# Refining a minibinder against small acid-soluble spore protein H

The target is small acid-soluble spore protein H (Minor) from Alicyclobacillaceae, and the sequence used here may represent one domain of it.

Target sequence: MSTESKLREVTDSGQTVNITLSNNKPHLSDGEGVQVVTGRIVSTNSPDVVQVQQTDGAPVPVPVSRILIIE

Starting binder, a helical protein of 77 residues: SRLRRLAREVARRVLEAGDEDEFLRSGGDESAVGRSIAKQVLEAVRRVMPNVSEREVLTFAGEYLAEVAREARRRAQ

Folding the sequences together gives this model.
Amino acid sequence: MSTESKLREVTDSGQTVNITLSNNKPHLSDGEGVQVVTGRIVSTNSPDVVQVQQTDGAPVPVPVSRILIIE
Amino acid sequence: SRLRRLAREVARRVLEAGDEDEFLRSGGDESAVGRSIAKQVLEAVRRVMPNVSEREVLTFAGEYLAEVAREARRRAQ
Repeated sequence: MSTESKLREVTDSGQTVNITLSNNKPHLSDGEGVQVVTGRIVSTNSPDVVQVQQTDGAPVPVPVSRILIIE
Repeated sequence: SRLRRLAREVARRVLEAGDEDEFLRSGGDESAVGRSIAKQVLEAVRRVMPNVSEREVLTFAGEYLAEVAREARRRAQ
């Protein structure tokens, strides 16, 4: 299943997911080259951005282009 | 294979999220930028498949990045 198809599936279901994001400017010395956000994905008025209603934090906008894996 | 498909899809998305022109200017798959992309692929894939071989993931990601670099050189001819 493609990331695009998975994104639609979990947005429709409203299930809580772990979202692995690219790091726009990764450092070679950085301990992690990716970021993880956990929450429910909510559509926005833009097809290029989703909102993640975090389990343990404030809602954050996430560019769809940064999404690597949804689990 | 599942691993090959996953590693290549993640590599594609990392490149799309970043700057493909910077990747190409830096020397493509053999550059520091290319290696940074492959490292992100490894970290992301390991979240789904924790026991994967680093060598295999880097090989599959590198295959994709080399294909991108070769296509770009072909277009520049």

The site includes a patch of target strand residues, among them Thr20, Val34, Val36, Leu68 and Ile69. Around it lie the target's Thr3 and Glu4, a short helix bearing Pro26, and a loop containing Asp30. The starting binder meets this surface with helices 1 and 3.

All structures and binding outcomes described here come from computation, not experiment. A script chooses the substitutions, and each design is built from and compared with the running best, initially the starting binder.

## Design 1: A44Y + R47I

The A44Y + R47I form of the binder is predicted to grip the target far less tightly. In helix 3, Ala44 originally rests against the target's Ile69, while Arg47 hydrogen-bonds to Thr20, touches Val36 and forms a salt bridge with Glu71. The variant cannot be placed reliably. Tyrosine may crowd the interface and isoleucine cannot make arginine's polar contacts, but their effects are not separated here.

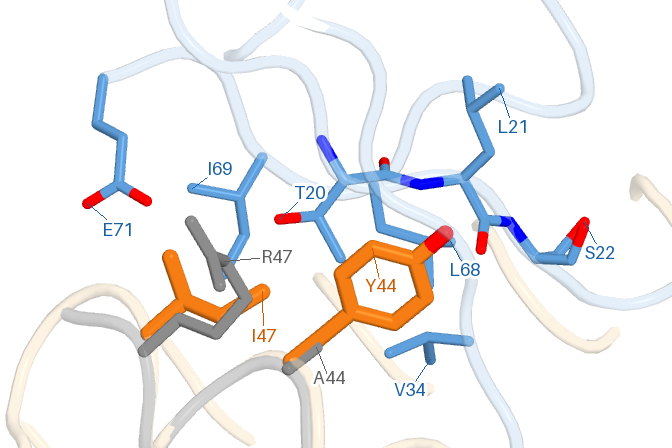
A44Y + R47I laid onto the earlier pose, with old side chains gray, new ones orange, and target residues including Thr20, Ile69 and Glu71 blue. Only one of the repeated predictions is pictured each time, with dashes for its possible hydrogen bonds; only those that persist from model to model count as bonds in the text.

## Design 2: Q40N + V48Y

In this binder, Q40N + V48Y reduces predicted binding. Gln40 in helix 3 hydrogen-bonds to the target's Asn23 backbone and lies against Gly33 and Val34, while binder Val48 meets Ile69. No dependable pose emerges after the change. Asparagine may be too short, tyrosine too bulky, or both.

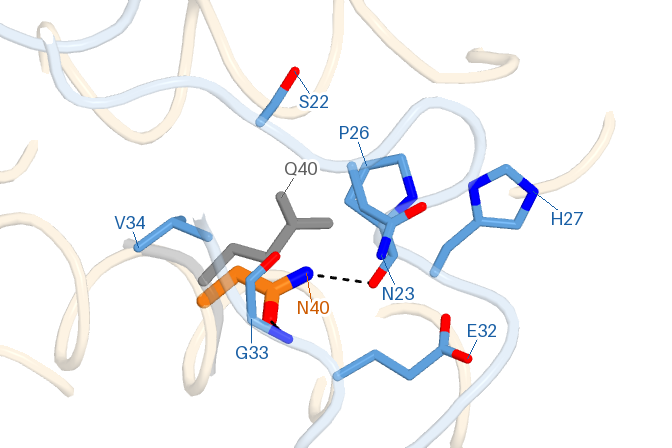
Q40N beside target Asn23, Gly33 and Val34.

## Design 3: E9Q + V48K

The model says E9Q + V48K weakens the interface with the target. Glu9 in helix 1 hydrogen-bonds to the target's Thr3 but sits near the similarly charged Glu4. Glutamine should remove that repulsion, whereas lysine introduces a charge where Val48 touches target Ile69. The new arrangement is uncertain, and neither substitution can be singled out.

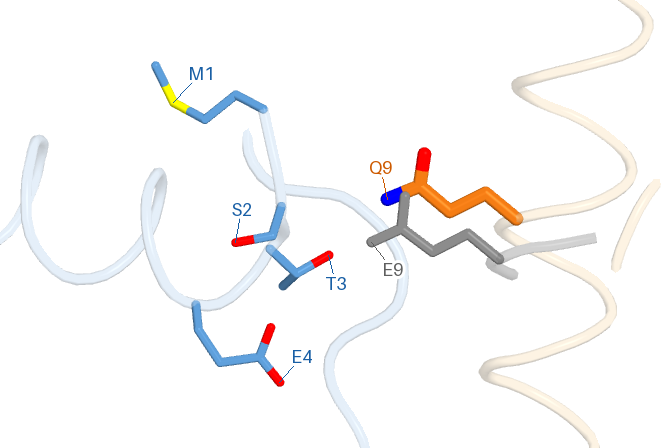
E9Q beside target Ser2, Thr3 and Glu4.

## Design 4: R13E + A76R

The R13E + A76R variant looks, by prediction, like a far worse binder than the running best. Arg13 in helix 1 lies against the target's Thr3 and Leu68, forms a salt bridge with Glu4, and hydrogen-bonds to the backbones of Val64 and Ile67. Ala76 in helix 4 makes no lasting contact. Suspicion therefore falls on R13E, although the variant has no reliable pose.

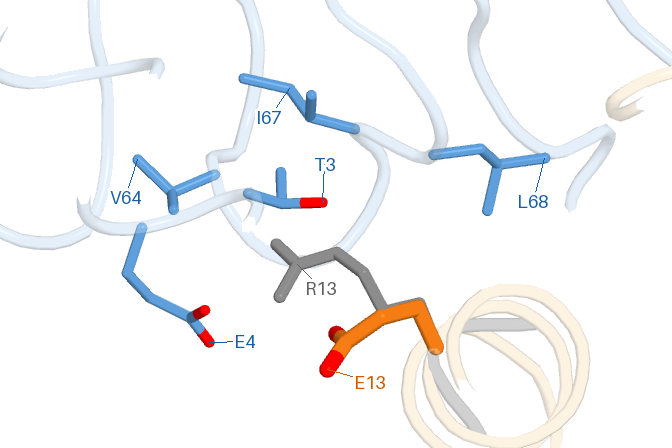
R13E laid onto the earlier pose near target Glu4, Val64 and Ile67.

## Design 5: R13E

The R13E form is predicted to grip the target far less tightly. This substitution alone is thus enough for a large loss, and again the pose is unresolved. Glutamate cannot donate arginine's hydrogen bonds, and it would probably repel the target's Glu4.

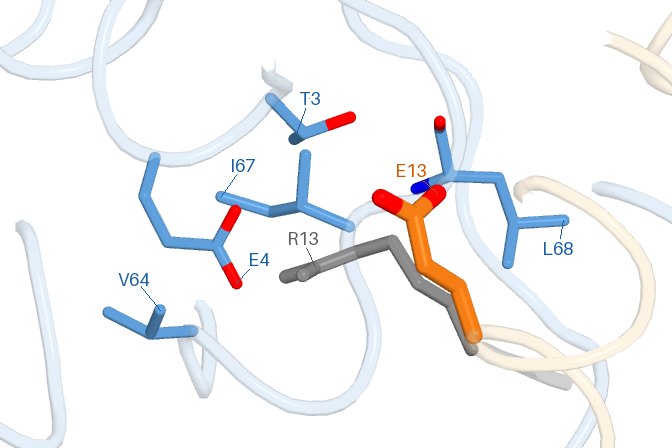
R13E laid onto the earlier pose near target Thr3, Glu4 and Leu68.

## Design 6: A44H

In this binder, A44H sharply reduces predicted binding. A polar ring replaces the methyl group beside target Ile69, and no convincing complex results. Together with design 1, this suggests that helix 3 lies too close to the target here to accommodate a large side chain.

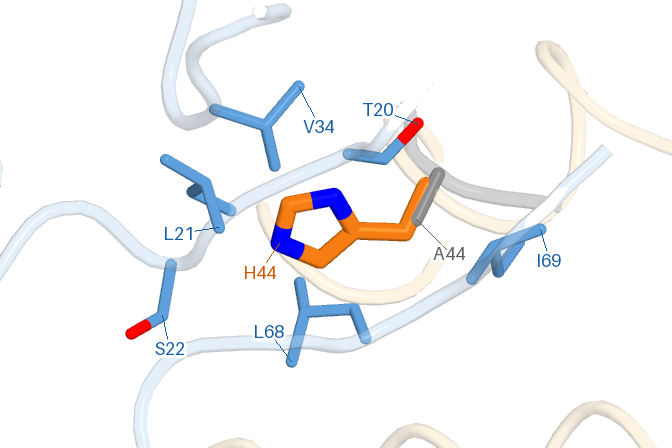
A44H laid onto the earlier pose near target Val34, Leu68 and Ile69.

## Design 7: V14H

The model says V14H greatly weakens the interface. Val14 in helix 1 makes a hydrophobic contact with the target's Leu68. Histidine is larger and more polar, so it plausibly fits poorly against leucine, although its actual placement is uncertain.

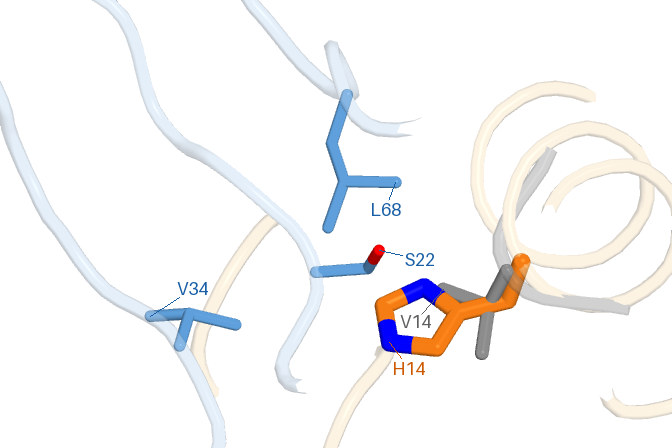
V14H laid onto the earlier pose near target Ser22, Val34 and Leu68.

## Design 8: V10A

The V10A variant looks like neither a better nor a worse binder in the prediction. Val10 in helix 1 covers the target's Leu68 and Ile69, whereas alanine only grazes Leu68. The binder's Arg47 also loses its salt bridge, but Leu6, Gln40 and Ala44 gain contacts with target Ile69, Ser22 and Leu68, respectively, which may compensate. The substitution is not kept.

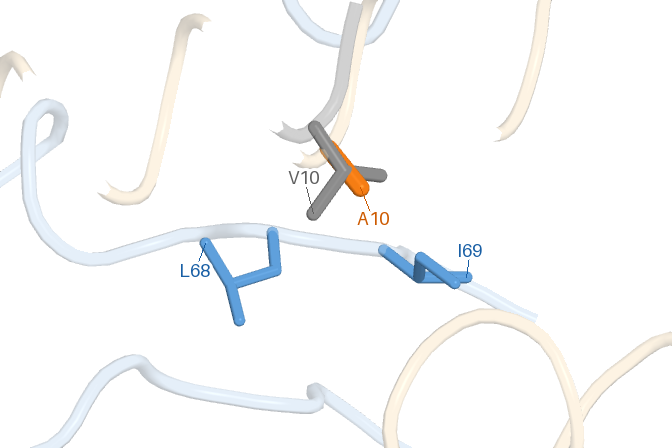
V10A beside target Leu68 and Ile69.

## Design 9: R13T

The R13T form is expected to grip the target far less tightly. It has no trustworthy pose, even though threonine is uncharged. The loss with R13E is therefore unlikely to reflect repulsion alone: both replacements lack the reach and positive charge that connect Arg13 to the target's Glu4 and backbone.

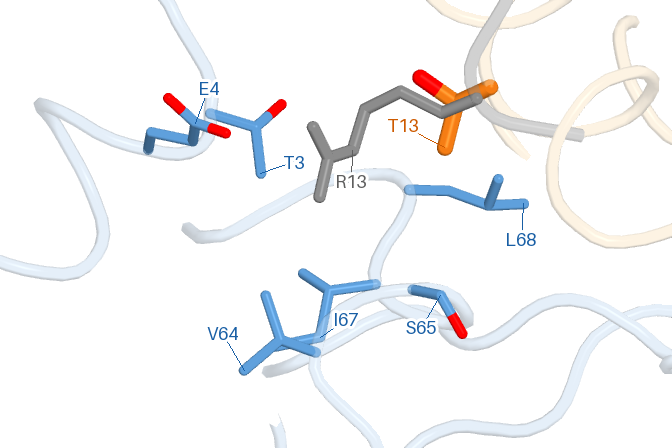
R13T beside target Glu4, Val64 and Ile67.

## Design 10: E9T + R47H

In this binder, E9T + R47H does not appreciably alter predicted binding. Thr9 gives up the hydrogen bonds to target Thr3. His47 still touches target Val36 but loses Thr20 and Glu71, and binder Glu43 loses its hydrogen bond to Val34. These polar contacts may contribute little overall, or the substitutions may offset each other. The starting binder remains the running best.

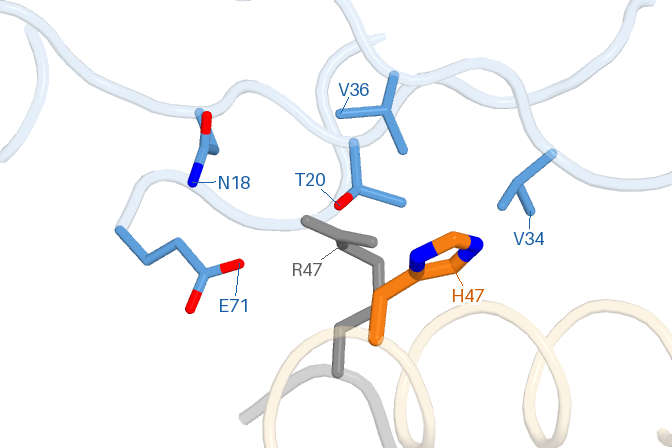
R47H beside target Thr20, Val36 and Glu71.

## Design 11: E43F

The model says E43F strengthens the interface. Glu43 in helix 3 hydrogen-bonds to the target backbone at Gly33 and Val34; phenylalanine instead lies along Gly31, Glu32 and Gly33. Glycines leave the backbone accessible, which may suit a flat ring, and a negative charge is removed near an acidic loop. Binder Ser36 also gains contact with His27, and Gln40 a hydrogen bond to the Gly33 backbone. E43F is carried forward.

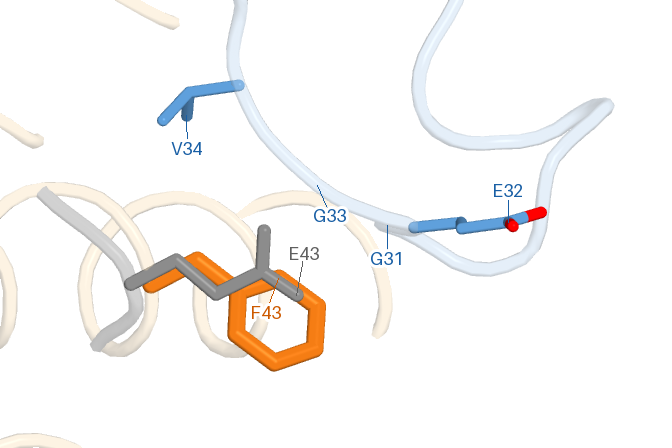
E43F beside target Gly31, Glu32, Gly33 and Val34.

## Design 12: A44E

The modelled A44E variant looks like a far worse binder than the running best. Ala44 lightly brushes the target's Thr20, Val34, Leu68 and Ile69. Glutamate would presumably force both bulk and charge into this largely nonpolar space, and no reliable pose is found.

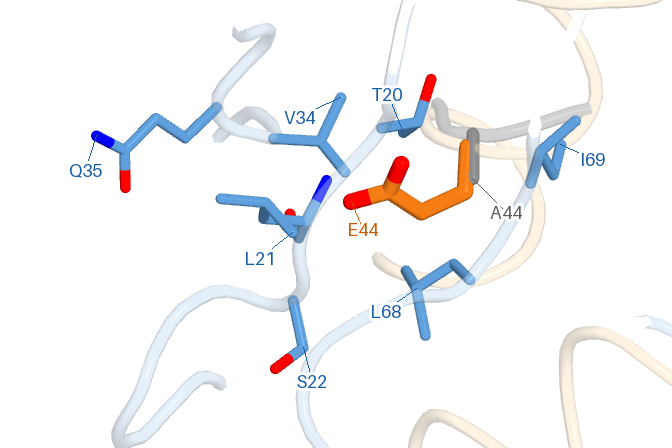
A44E laid onto the earlier pose near target Thr20, Val34, Leu68 and Ile69.

## Design 13: E9L

The E9L form is predicted to grip the target less tightly. Leucine loses the hydrogen bonds to target Thr3 and finds no lasting partner. Elsewhere, binder Arg12 loses its salt bridge to Glu4 and Gln40 its bond to Gly33, while Glu22 and Ser36 gain polar contacts. Since design 10 tolerates losing Thr3, that loss alone may not explain the result.

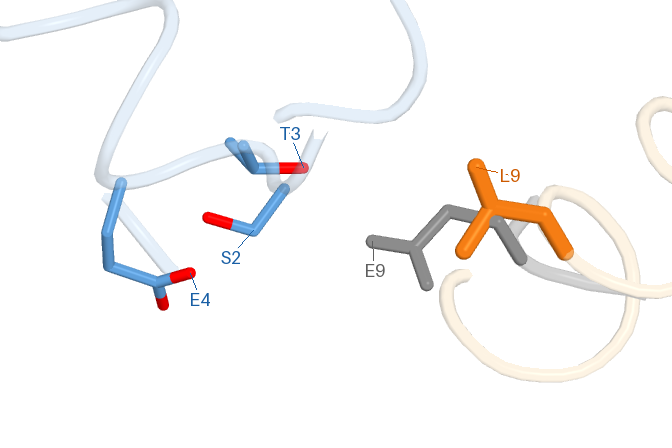
E9L beside target Ser2, Thr3 and Glu4.

## Design 14: E16Y

In this binder, E16Y greatly boosts predicted binding. Glu16 in helix 1 sits near the target's negatively charged Glu4, whereas tyrosine rests against Ser65. The substitution probably both relieves repulsion and adds contact surface, although binder Gln40 loses its packing against Val34. E16Y joins E43F in the running best.

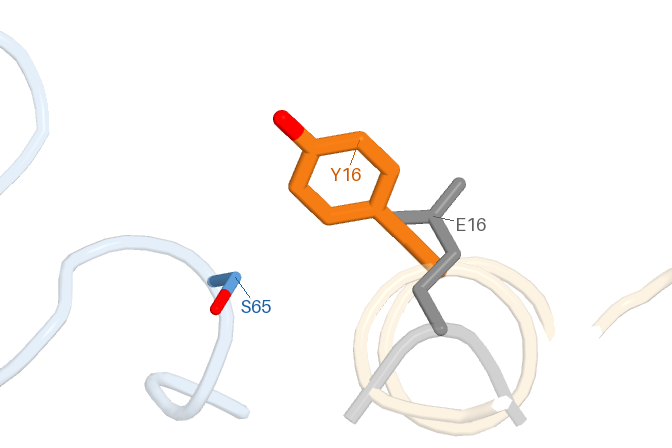
E16Y beside target Ser65.

## Design 15: R47T

The model says R47T strengthens the interface. By this stage, Arg47 only leans on the target's Val36. Threonine keeps that contact and both touches and hydrogen-bonds to Thr20, while binder Phe43 and Val48 pick up contacts with Gly31 and Glu71. A short side chain with a satisfied hydroxyl may serve better than a flexible, unpaired charge. R47T is kept.

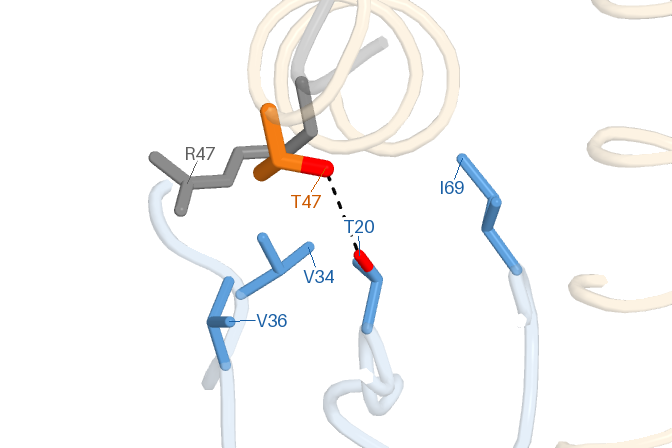
R47T beside target Thr20 and Val36.

## Design 16: A17V + G18T

The A17V + G18T variant looks like a better binder in the prediction. In helix 1, Ala17 scarcely reaches the target and Gly18 has no persistent contact. Val17 now meets target Ser22, Lys25 and Arg66, and Thr18 meets Pro26. Nearby, binder Val14 reaches Pro26, Glu22 forms a salt bridge with Lys25, and Ser36 hydrogen-bonds to the His27 backbone. The larger side chains appear to fill unused space, and both are kept, with the credit belonging to the pair.

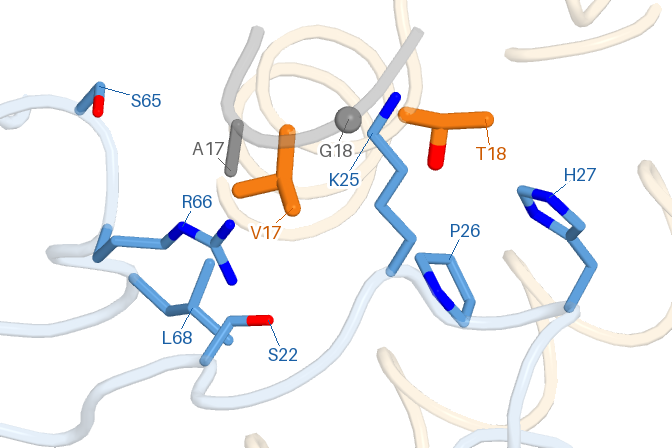
A17V + G18T beside target Ser22, Lys25, Pro26 and Arg66.

## Design 17: S36E + A44V

The S36E + A44V form is expected to grip the target far less tightly. Ser36 in helix 3 nestles against the target's Pro26 and His27, whereas glutamate only skims Leu28 and Ser29. Val44 keeps contact with target Leu68 and adds Ile69, but binder Val14 loses Pro26, and Val17 loses Lys25 and Arg66. Either enlargement could be displacing the binder.

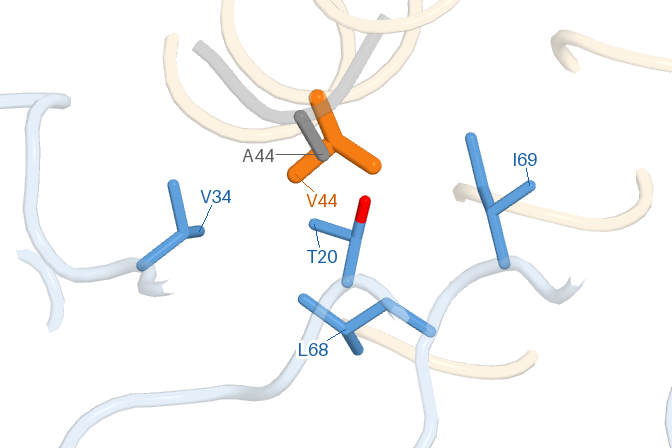
A44V beside target Leu68 and Ile69.

## Design 18: T18G + F43E

In this binder, T18G + F43E reduces predicted binding. Both substitutions restore starting residues. Gly18 only grazes the target around Pro26, and Glu43 retains Val34 but loses the ring's contacts with Gly31 and Glu32. The result agrees with design 11, although it does not isolate the contribution of Thr18.

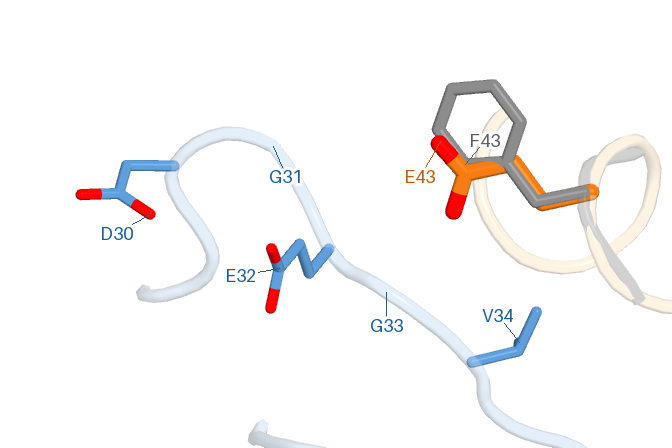
F43E beside target Gly31, Glu32 and Val34.

## Design 19: A44E

The model says A44E greatly weakens the interface. Ala44 now rests on the target's Leu68, and the glutamate variant again cannot be placed with confidence. The gains made elsewhere apparently do not offset a large, charged side chain here, so alanine stays.

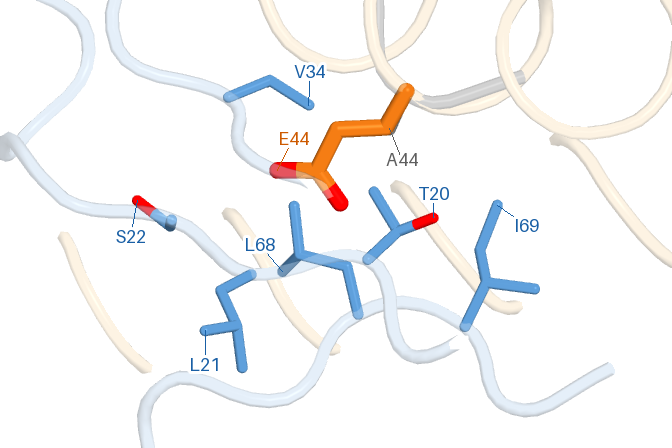
A44E laid onto the earlier pose near target Val34, Leu68 and Ile69.

## What this target wants from a binder

The best design overall carries E16Y + A17V + G18T + E43F + R47T. It is predicted to bind far better than the starting binder, and its interface is modelled with confidence.

Final sequence: SRLRRLAREVARRVLYVTDEDEFLRSGGDESAVGRSIAKQVLFAVRTVMPNVSEREVLTFAGEYLAEVAREARRRAQ

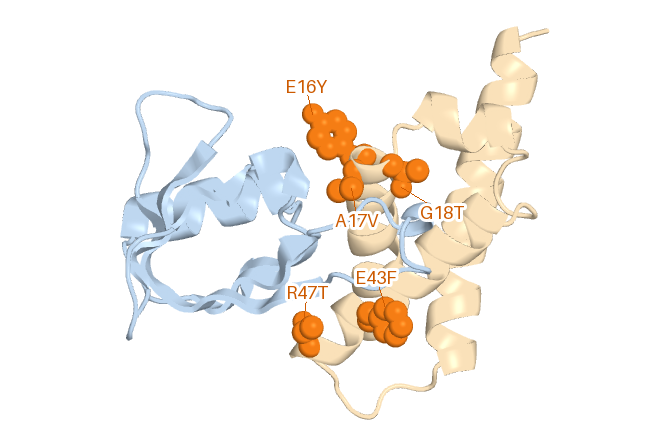
The final complex, with the target pale blue, the binder pale orange, and side chains that differ from the start as orange spheres.

On binder helix 1, the predictions favor arginine at 13, reaching the target's Glu4 and the backbones of Val64 and Ile67, and a compact hydrophobic residue at 14 against Leu68. They prefer tyrosine to glutamate at 16, and the Val17 and Thr18 pair beside target Lys25 and Pro26. Binder position 10 tolerates alanine.

On helix 3, they favor an aromatic ring at 43 along the target's glycine-rich loop, alanine at 44, and threonine at 47 beside target Thr20. Binder Ser36, Gln40 and Val48 also appear worth keeping, although each is tested only in a paired substitution.

The predictions disfavor replacing Arg13, putting leucine at 9 or histidine at 14, and placing acidic side chains at 16 or 43. Every design that enlarges position 44 fares far worse, suggesting that this side chain must stay small for the rest of the interface to fit.